Side chain swaps in a nanobody against Aste57867_7934

The target is the Aste57867_7934 protein from Aphanomyces stellatus, possibly one domain of it: MTISKTPETSIAADVLATAFLHYPPFDFAFEGENEEAQARKLRILFRCCVQAARLFGGIVQTEDKNGALLWLPGPKASLGLCDELRSGMGMLPFQLGFRQTWRLSQDGIMQYILQHANVERMGYIWLVGVDAKCQGKGYCRILMEQAMDEMKSQGMTECWLSTDTETNVKRYERLGFDVVHMKLGQSSGHTAWIMRKLT

The starting nanobody, numbered sequentially along the chain, was: EVQLVESGGGLVQPGGSLRLSCAASGGTSSSYIMGWFRQAPGKEREFVAAIAWFNGRTAYADSVKGRFTISADNSKNTAYLQMNSLKPEDTAVYYCAKFGFPSIDDWGQGTLVTVSS

Backbone model:
Amino acid sequence: MTISKTPETSIAADVLATAFLHYPPFDFAFEGENEEAQARKLRILFRCCVQAARLFGGIVQTEDKNGALLWLPGPKASLGLCDELRSGMGMLPFQLGFRQTWRLSQDGIMQYILQHANVERMGYIWLVGVDAKCQGKGYCRILMEQAMDEMKSQGMTECWLSTDTETNVKRYERLGFDVVHMKLGQSSGHTAWIMRKLT
Amino acid sequence: EVQLVESGGGLVQPGGSLRLSCAASGGTSSSYIMGWFRQAPGKEREFVAAIAWFNGRTAYADSVKGRFTISADNSKNTAYLQMNSLKPEDTAVYYCAKFGFPSIDDWGQGTLVTVSS
């Protein structure tokens, strides 16, 4: 299993959409919507995320296209208006729903990271998704290692992420990340773990 | 840091009208969508209305369509919510919000609207 030299953005978005279906923050945001609607909205969202990563950060994809990772450098972890328009994110609330967007945005994760990181020298692992048939085959590790190598080659000394399951916390701890903060979603009741690795 | 300040709340009889204002100040706006949520005691905040500044596109919750109108004055960096035909179930604290993704969520402090005889 190797990393693709030529990422395919539509396939990356589809893999991410499938991998994150019913993941806690999205399960909460799209509560009450049927599965087809949730899947459609996730594809819309992740096409925008992939575009933002293509323009401002990095996309890592396995050669077989079954795994994808999106990362952003610290200065681009909070997008401005122009960047939102270029990535298509500026109109997402109309496409996803305003209640759904509010639920996605209320946890304060990025605010914490930007307040505590050396933003000029950090990389943010934004989204990591692997096709279900490829789980347990080292896809996440290879994607993460490649992303961290790309960040290091660009002078980044800190790598940050957040995750919403205890299983993922253990996975990232084995990759050398430490939990630095926990946030309880006031409306959702779900916990997010903010994690960091120094390089 | 953007600061959002709501005003215009108060007590009004059923069938009455109020106009809410939300003035944004401080920092440069990174989002072009602004809108309103409301929260009644013991309930989750619910979406009311939103407007996209650059193209004027609007959205409304079903419960307020035809009764509420959102507008914007870009020269004053202010959004307005005209609330007509008010009902007791419209009673809530109304919050102005700036929408972004994956941006930090920005809220005002809220203004109370009470619809009661």
């Amino acid at each position: 299993m190797t990393i693709s030299k030529t990422p395919e953005t539509s396939i990356a978005a589809d893999v991410l959409a499938t991998a994150f279906l019913h993941y806690p923050p999205f399960d909460f945001a799209f509560e009450g919507e049927n599965e087809e609607a949730q899947a459609r909205k996730l594809r819309i969202l992740f096409r925008c995320c992939v575009q933002a990563a293509r323009l401002f950060g990095g996309i890592v994809q396995t050669e077989d296209k079954n795994g994808a990772l999106l990362w952003l450098p610290g200065p681009k972890a909070s997008l401005g208006l122009c960047d939102e328009l270029r990535s298509g994110m500026g109109m997402l609330p109309f496409q996803l729903g305003f209640r759904q967007t509010w639920r996605l945005s209320q946890d304060g994760i990025m605010q914490y990271i930007l307040q505590h990181a050396n933003v000029e020298r950090m990389g943010y692992i934004w989204l990591v998704g692997v096709d279900a048939k490829c789980q347990g085959k080292g896809y996440c590790r290879i994607l993460m290692e490649q992303a961290m190598d790309e960040m290091k080659s660009q002078g980044m000394t800190e790598c940050w992420l957040s995750t919403d399951t205890e299983t993922n916390v253990k996975r990232y701890e084995r990759l050398g990340f430490d939990v630095v903060h926990m946030k309880l979603g006031q409306s959702s009741g779900h916990t997010a773990w903010i994690m960091r690795k120094l390089t | 840091e953007v600061q959002l300040v709501e005003s215009g709340g108060g007590l009004v009889q059923p069938g009455g009208s109020l106009r809410l204002s939300c003035a944004a100040s401080g920092g440069t706006s990174s989002s072009y969508i602004m809108g309103w949520f409301r929260q009644a005691p013991g309930k989750e905040r619910e979406f009311v209305a939103a407007i996209a500044w650059f193209n004027g596109r609007t959205a409304y919750a079903d419960s307020v369509k035809g009764r509420f109108t959102i507008s914007a004055d870009n020269s004053k960096n202010t959004a307005y919510l005209q609330m007509n035909s008010l009902k007791p179930e419209d009673t809530a604290v109304y919050y102005c919000a700036k929408f972004g993704f994956p941006s930090i969520d920005d809220w005002g402090q809220g203004t109370l609207v009470t619809v009661s005889s």

All structures and outcomes here were computed rather than measured, so real binding could differ.

Round 1 swapped I33F in CDR1 and R57N in CDR2, and the modelled interaction got much weaker. Binder I33 had rested against target P93, F94 and F98, and binder R57 against target M91 and F94. The variant could not be placed reliably on the target, and neither swap could be singled out.

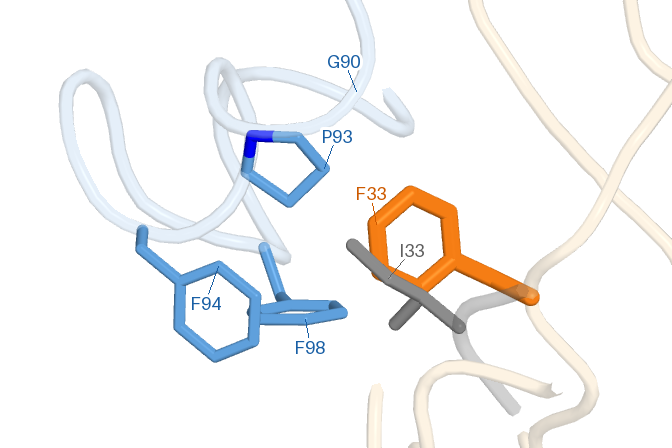
I33F near target P93, F94 and F98, with the old side chain gray, the new one orange and target residues blue. Only one of the repeated predictions is pictured each time, with dashes for its possible hydrogen bonds; a bond that most other predictions lack is treated as absent in the text.

Round 2 tried I104Y in CDR3, which came out ahead in the prediction and became the working design. The isoleucine had made no consistent contact. The tyrosine lay against target T101, W102 and S105 and hydrogen bonded to T101, so a longer, aromatic side chain with a hydroxyl apparently suited this partly polar helix face. Binder F101 also picked up target L92, P93 and T101, while binder F54 lost target L85.

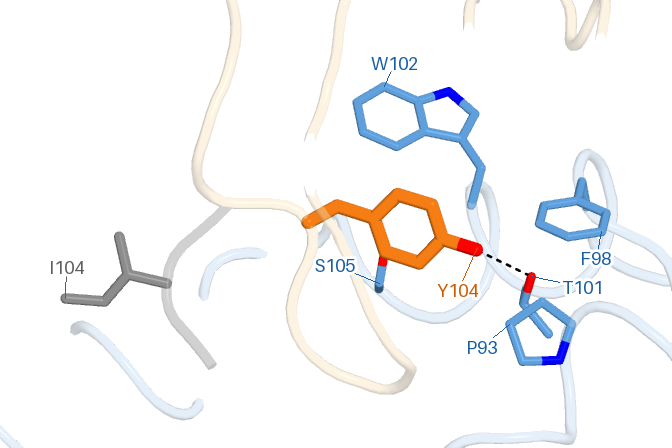
I104Y beside target T101, W102 and S105, with the old binder laid onto the new pose.

In round 3, F101E and P102Q in CDR3 gave a large predicted loss. Binder F101 had sat among target L45, M89, L92, P93, T101 and L104, whereas the glutamate only hydrogen bonded to target S78. The pose shifted, and binder position 102 left target E84 for W102 and S105. A charge probably fitted poorly in that greasy pocket, although the glutamine may have contributed.

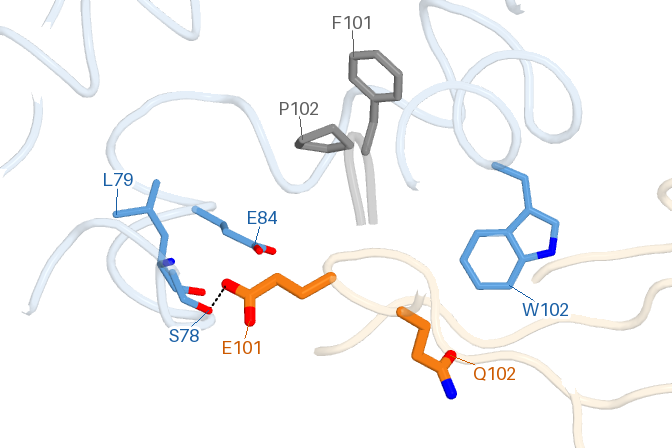
F101E and P102Q with target S78, E84 and W102, the old binder superimposed on the new pose.

Round 4 paired A50W with T58Y in CDR2 and came out far behind in the prediction. Binder A50 had packed against target F98, while binder T58 only grazed target F94. No dependable pose emerged, perhaps because tryptophan needed far more room than the alanine's methyl group.

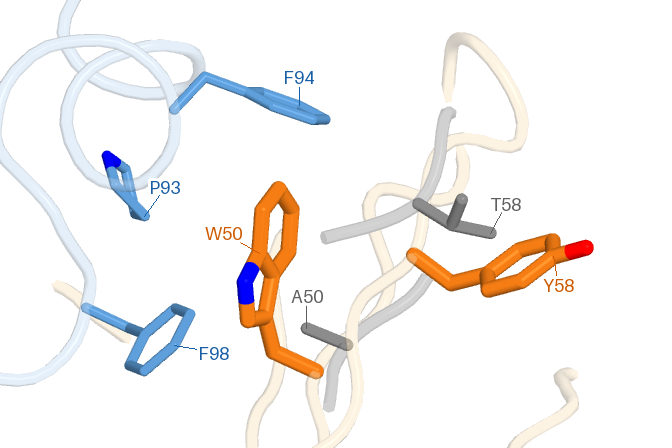
A50W and T58Y near target P93, F94 and F98.

With G100Y and P102S in round 5, the modelled interaction got stronger, and both CDR3 swaps joined the working design. The glycine had hardly reached target E84, but the tyrosine packed against target G80, L81 and E84 and hydrogen bonded to the backbone of L79 and L81. The proline had simply leaned on E84, while the serine hydrogen bonded to it through both side chain and backbone, and the backbone of binder F101 bonded to it too. Unlike proline, serine has a backbone NH and a hydroxyl to offer a carboxylate. Either swap, or both, could explain the gain.

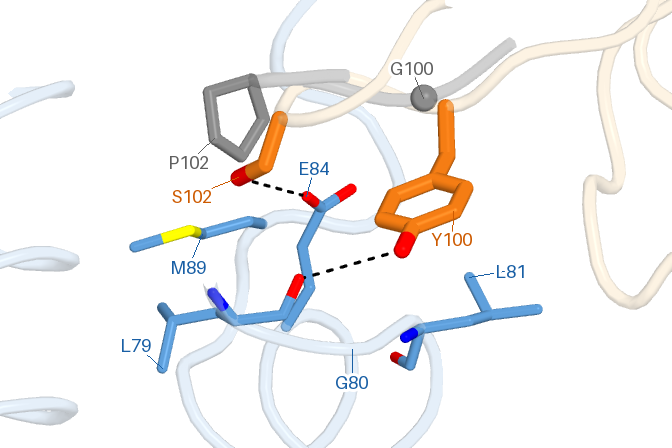
G100Y and P102S with target L79, G80, L81 and E84.

Round 6 made the reverse swap Y104I, which was expected to hurt. Isoleucine still touched target W102 but lost S105 and the hydrogen bond to T101, and binder Y100 lost its bonds to the target backbone. The tyrosine at 104, which stayed, may have helped position the whole loop.

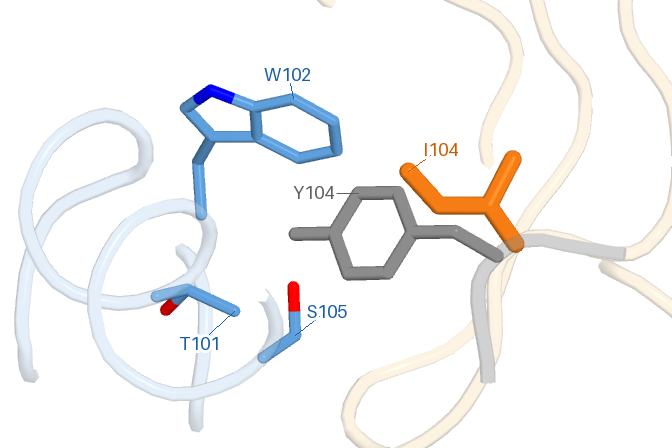
Y104I beside target T101, W102 and S105.

Round 7 tested A50I alone, and the predicted loss was large. The alanine had touched target F98, but with isoleucine the nanobody found no convincing placement. Both are hydrophobic, so size was the likely problem: there seemed to be little spare room against that ring.

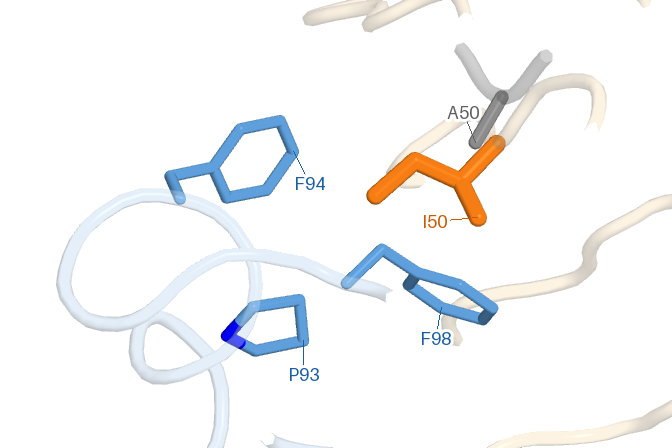
A50I near target P93, F94 and F98.

In round 8, S31D in CDR1 and F101W made the modelled interaction much weaker. Binder S31 had brushed target L81, and the aspartate held no steady contact. The tryptophan occupied much the same pocket as the phenylalanine but lacked its backbone hydrogen bond to target E84. Binder Y100 also lost its hold on target L79 and G80.

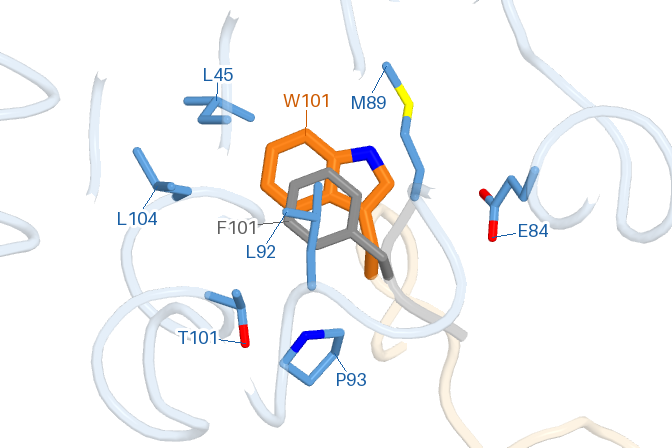
F101W among target L45, E84, M89, L92 and P93.

Round 9 swapped S30L in CDR1 and left the prediction essentially unchanged. The serine had packed against target L81, while the leucine only skimmed it, so the extra hydrophobic surface apparently went unused. The working design kept serine.

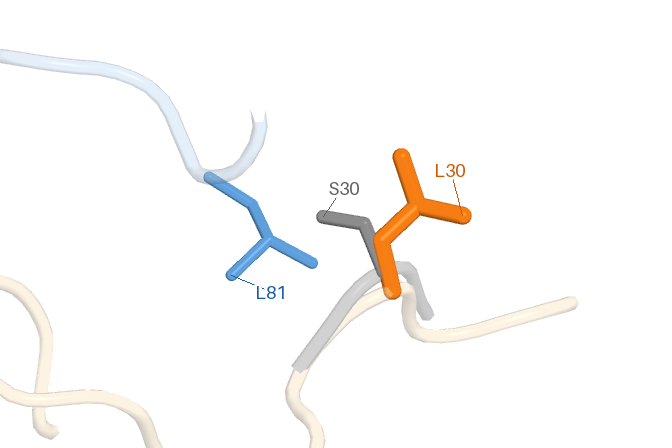
S30L next to target L81.

Round 10 combined A50I with F99V in CDR3, a pair expected to hurt badly. Both original residues had contacted target F98, and the variant had no trustworthy pose. A50I had done the same alone, so this said little about valine at 99.

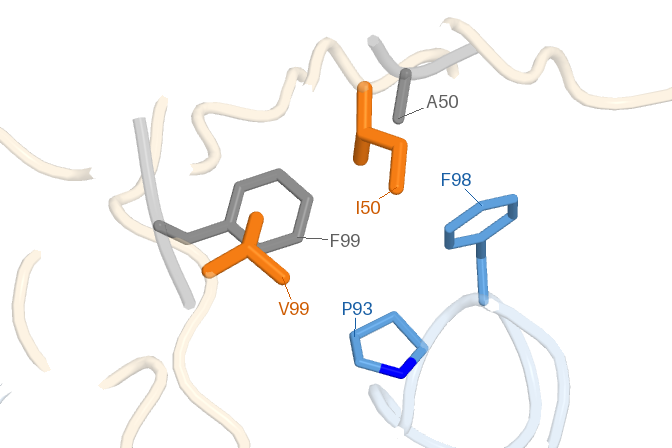
A50I and F99V near target P93 and F98.

A50L and F54W, in round 11, came out far behind in the prediction. Binder A50 had met target F98, and binder F54 in CDR2 had met target M91, but the new complex was too uncertain to read. Crowding at position 50 again seemed plausible, with the tryptophan's share unknown.

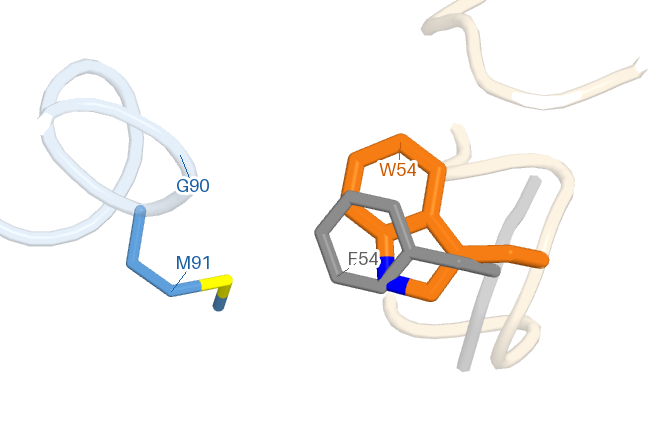
F54W near target G90 and M91, with the variant laid onto the earlier pose.

Round 12 brought F54I and Y104T, and a large predicted loss. Neither new side chain kept a steady contact, giving up target M91 at binder position 54 and target T101, W102 and S105 at position 104. Threonine has a hydroxyl but was probably too short to deliver it. Binder Y32, R45 and Y100 lost hydrogen bonds as well.

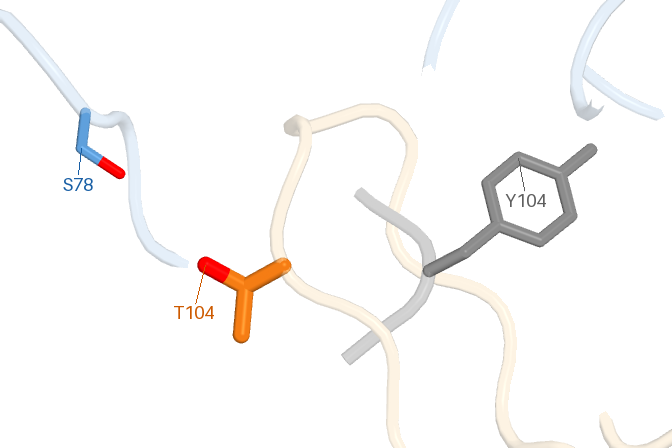
Y104T and target S78, with the old binder laid onto the new pose.

When round 13 introduced A50D and Y100I, the modelled interaction got far weaker, and no reliable pose remained. Aspartate would have put a charge against target F98, and isoleucine lacked the tyrosine's hydroxyl for bonding to the backbone of target L79 and L81. Either could have been responsible.

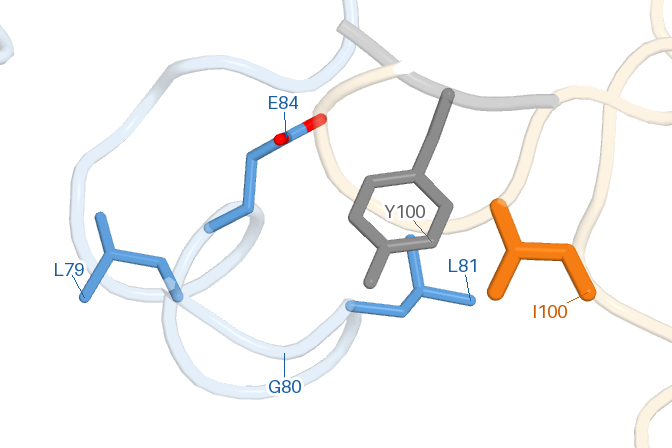
Y100I near target L79, G80, L81 and E84, with the variant laid onto the earlier pose.

Round 14 tried Y104H, which fell far behind in the prediction. Histidine kept the packing against target W102 and hydrogen bonded to S105 instead of T101. That modest local change hardly explained so large a drop, though binder R45 also lost its backbone bond to target W102, and binder Y100 lost target L79 and G80.

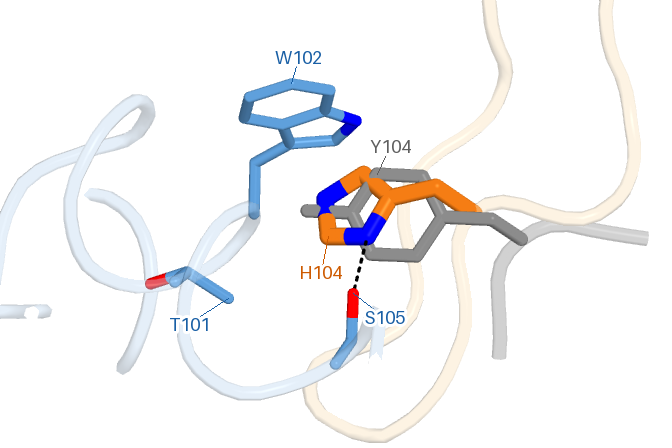
Y104H beside target T101, W102 and S105.

In round 15, N55P in CDR2 and F99L gave a predicted loss. Binder position 55 grazed target M91 before and after, and leucine touched target F98 as phenylalanine had. Elsewhere, binder Y32, I33 and F54 lost target L81, P93 and M91 respectively, while other contacts appeared. The loops may have settled differently, but the contacts did not reveal which swap mattered.

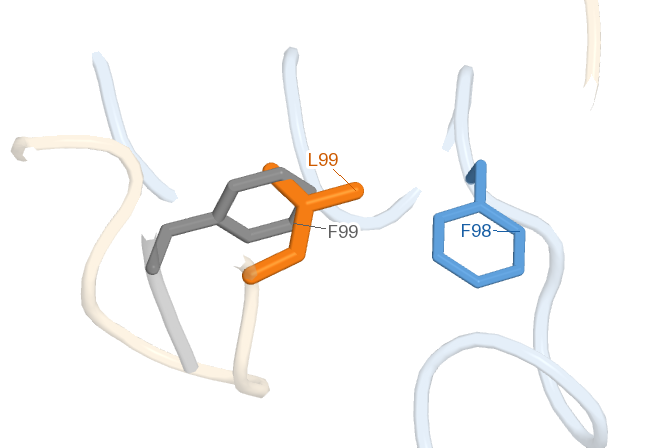
F99L against target F98.

Round 16 took F101W by itself, and it was expected to hurt. The tryptophan packed against the same target residues, yet the backbone bond to target E84 disappeared, as did the bonds from binder Y100 to target L79 and L81. The larger ring probably nudged the loop out of position. The drop was smaller than in round 8, suggesting that S31D had added its own cost.

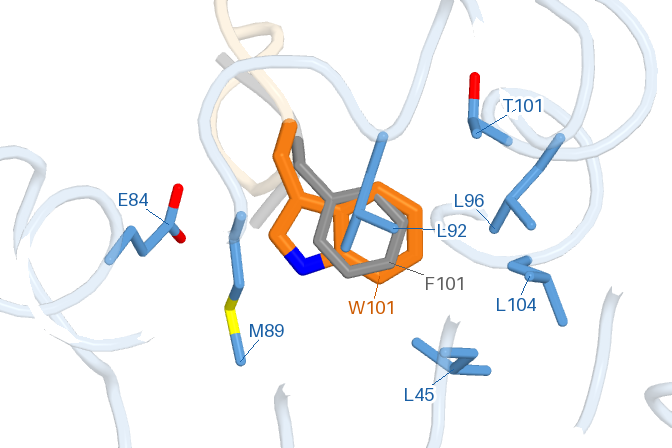
F101W among target L45, E84, M89, L92 and L96.

Round 17 swapped A52V in CDR2 and Y100R, a predicted gain that was carried into the working design. Valine packed against target F94 as alanine had, with more hydrophobic surface to offer. Arginine kept the packing against target G80, L81 and E84 and the bond to the L79 backbone, lost the bond to L81, and added a salt bridge to E84. Binder F54 lost target M91. The charge pairing was a plausible reason for the gain, but neither swap was tested alone.

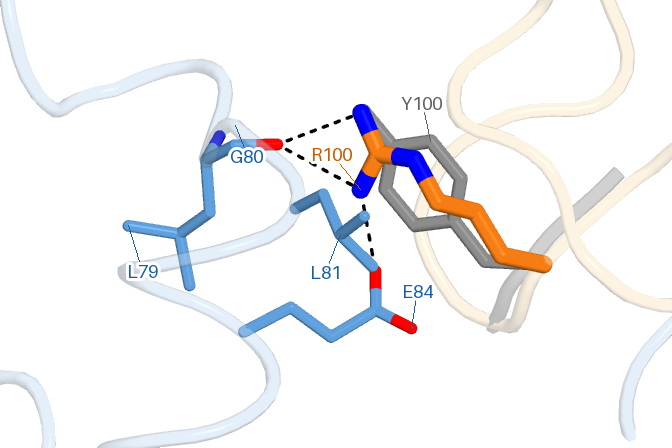
Y100R with target L79, G80, L81 and E84.

The best design carried A52V, G100R, P102S and I104Y, and came out far ahead of the start in the prediction, with a confidently modelled interface: EVQLVESGGGLVQPGGSLRLSCAASGGTSSSYIMGWFRQAPGKEREFVAAIVWFNGRTAYADSVKGRFTISADNSKNTAYLQMNSLKPEDTAVYYCAKFRFSSYDDWGQGTLVTVSS

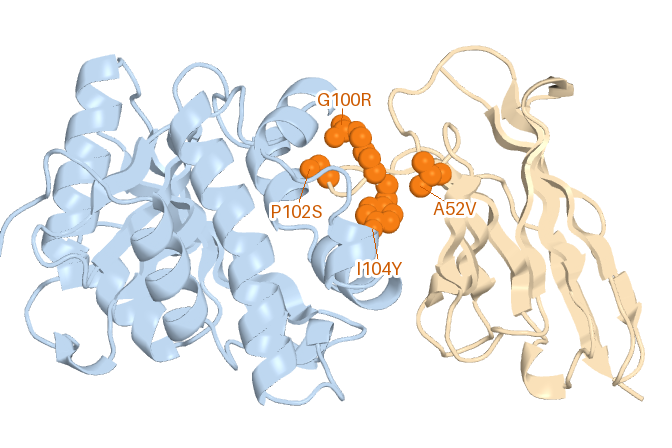
The whole final complex, with the target pale blue, the binder pale orange and side chains that differ from the start as orange spheres.

Overall, the predictions favored a CDR3 that combined hydrophobic packing with well-placed hydrogen bonds. Binder position 101 did best as phenylalanine, in the pocket formed by target L45, M89, L92 and P93. Position 104 did best as tyrosine, reaching target T101, W102 and S105. Around target E84, the favored arrangement was binder R100 and S102, offering a positive charge and hydrogen bond donors, though each arrived alongside another swap.

Target F94 and F98 were covered by binder I33, F47, A50, V52, R57, A59 and F99. The binder's framework, never varied, put F37, R45 and W107 against target W102 and paired E44 with target R103. The predictions favored keeping alanine at binder position 50 and avoiding larger residues there, along with tryptophan and probably a negative charge at 101, and isoleucine, histidine and probably threonine at 104.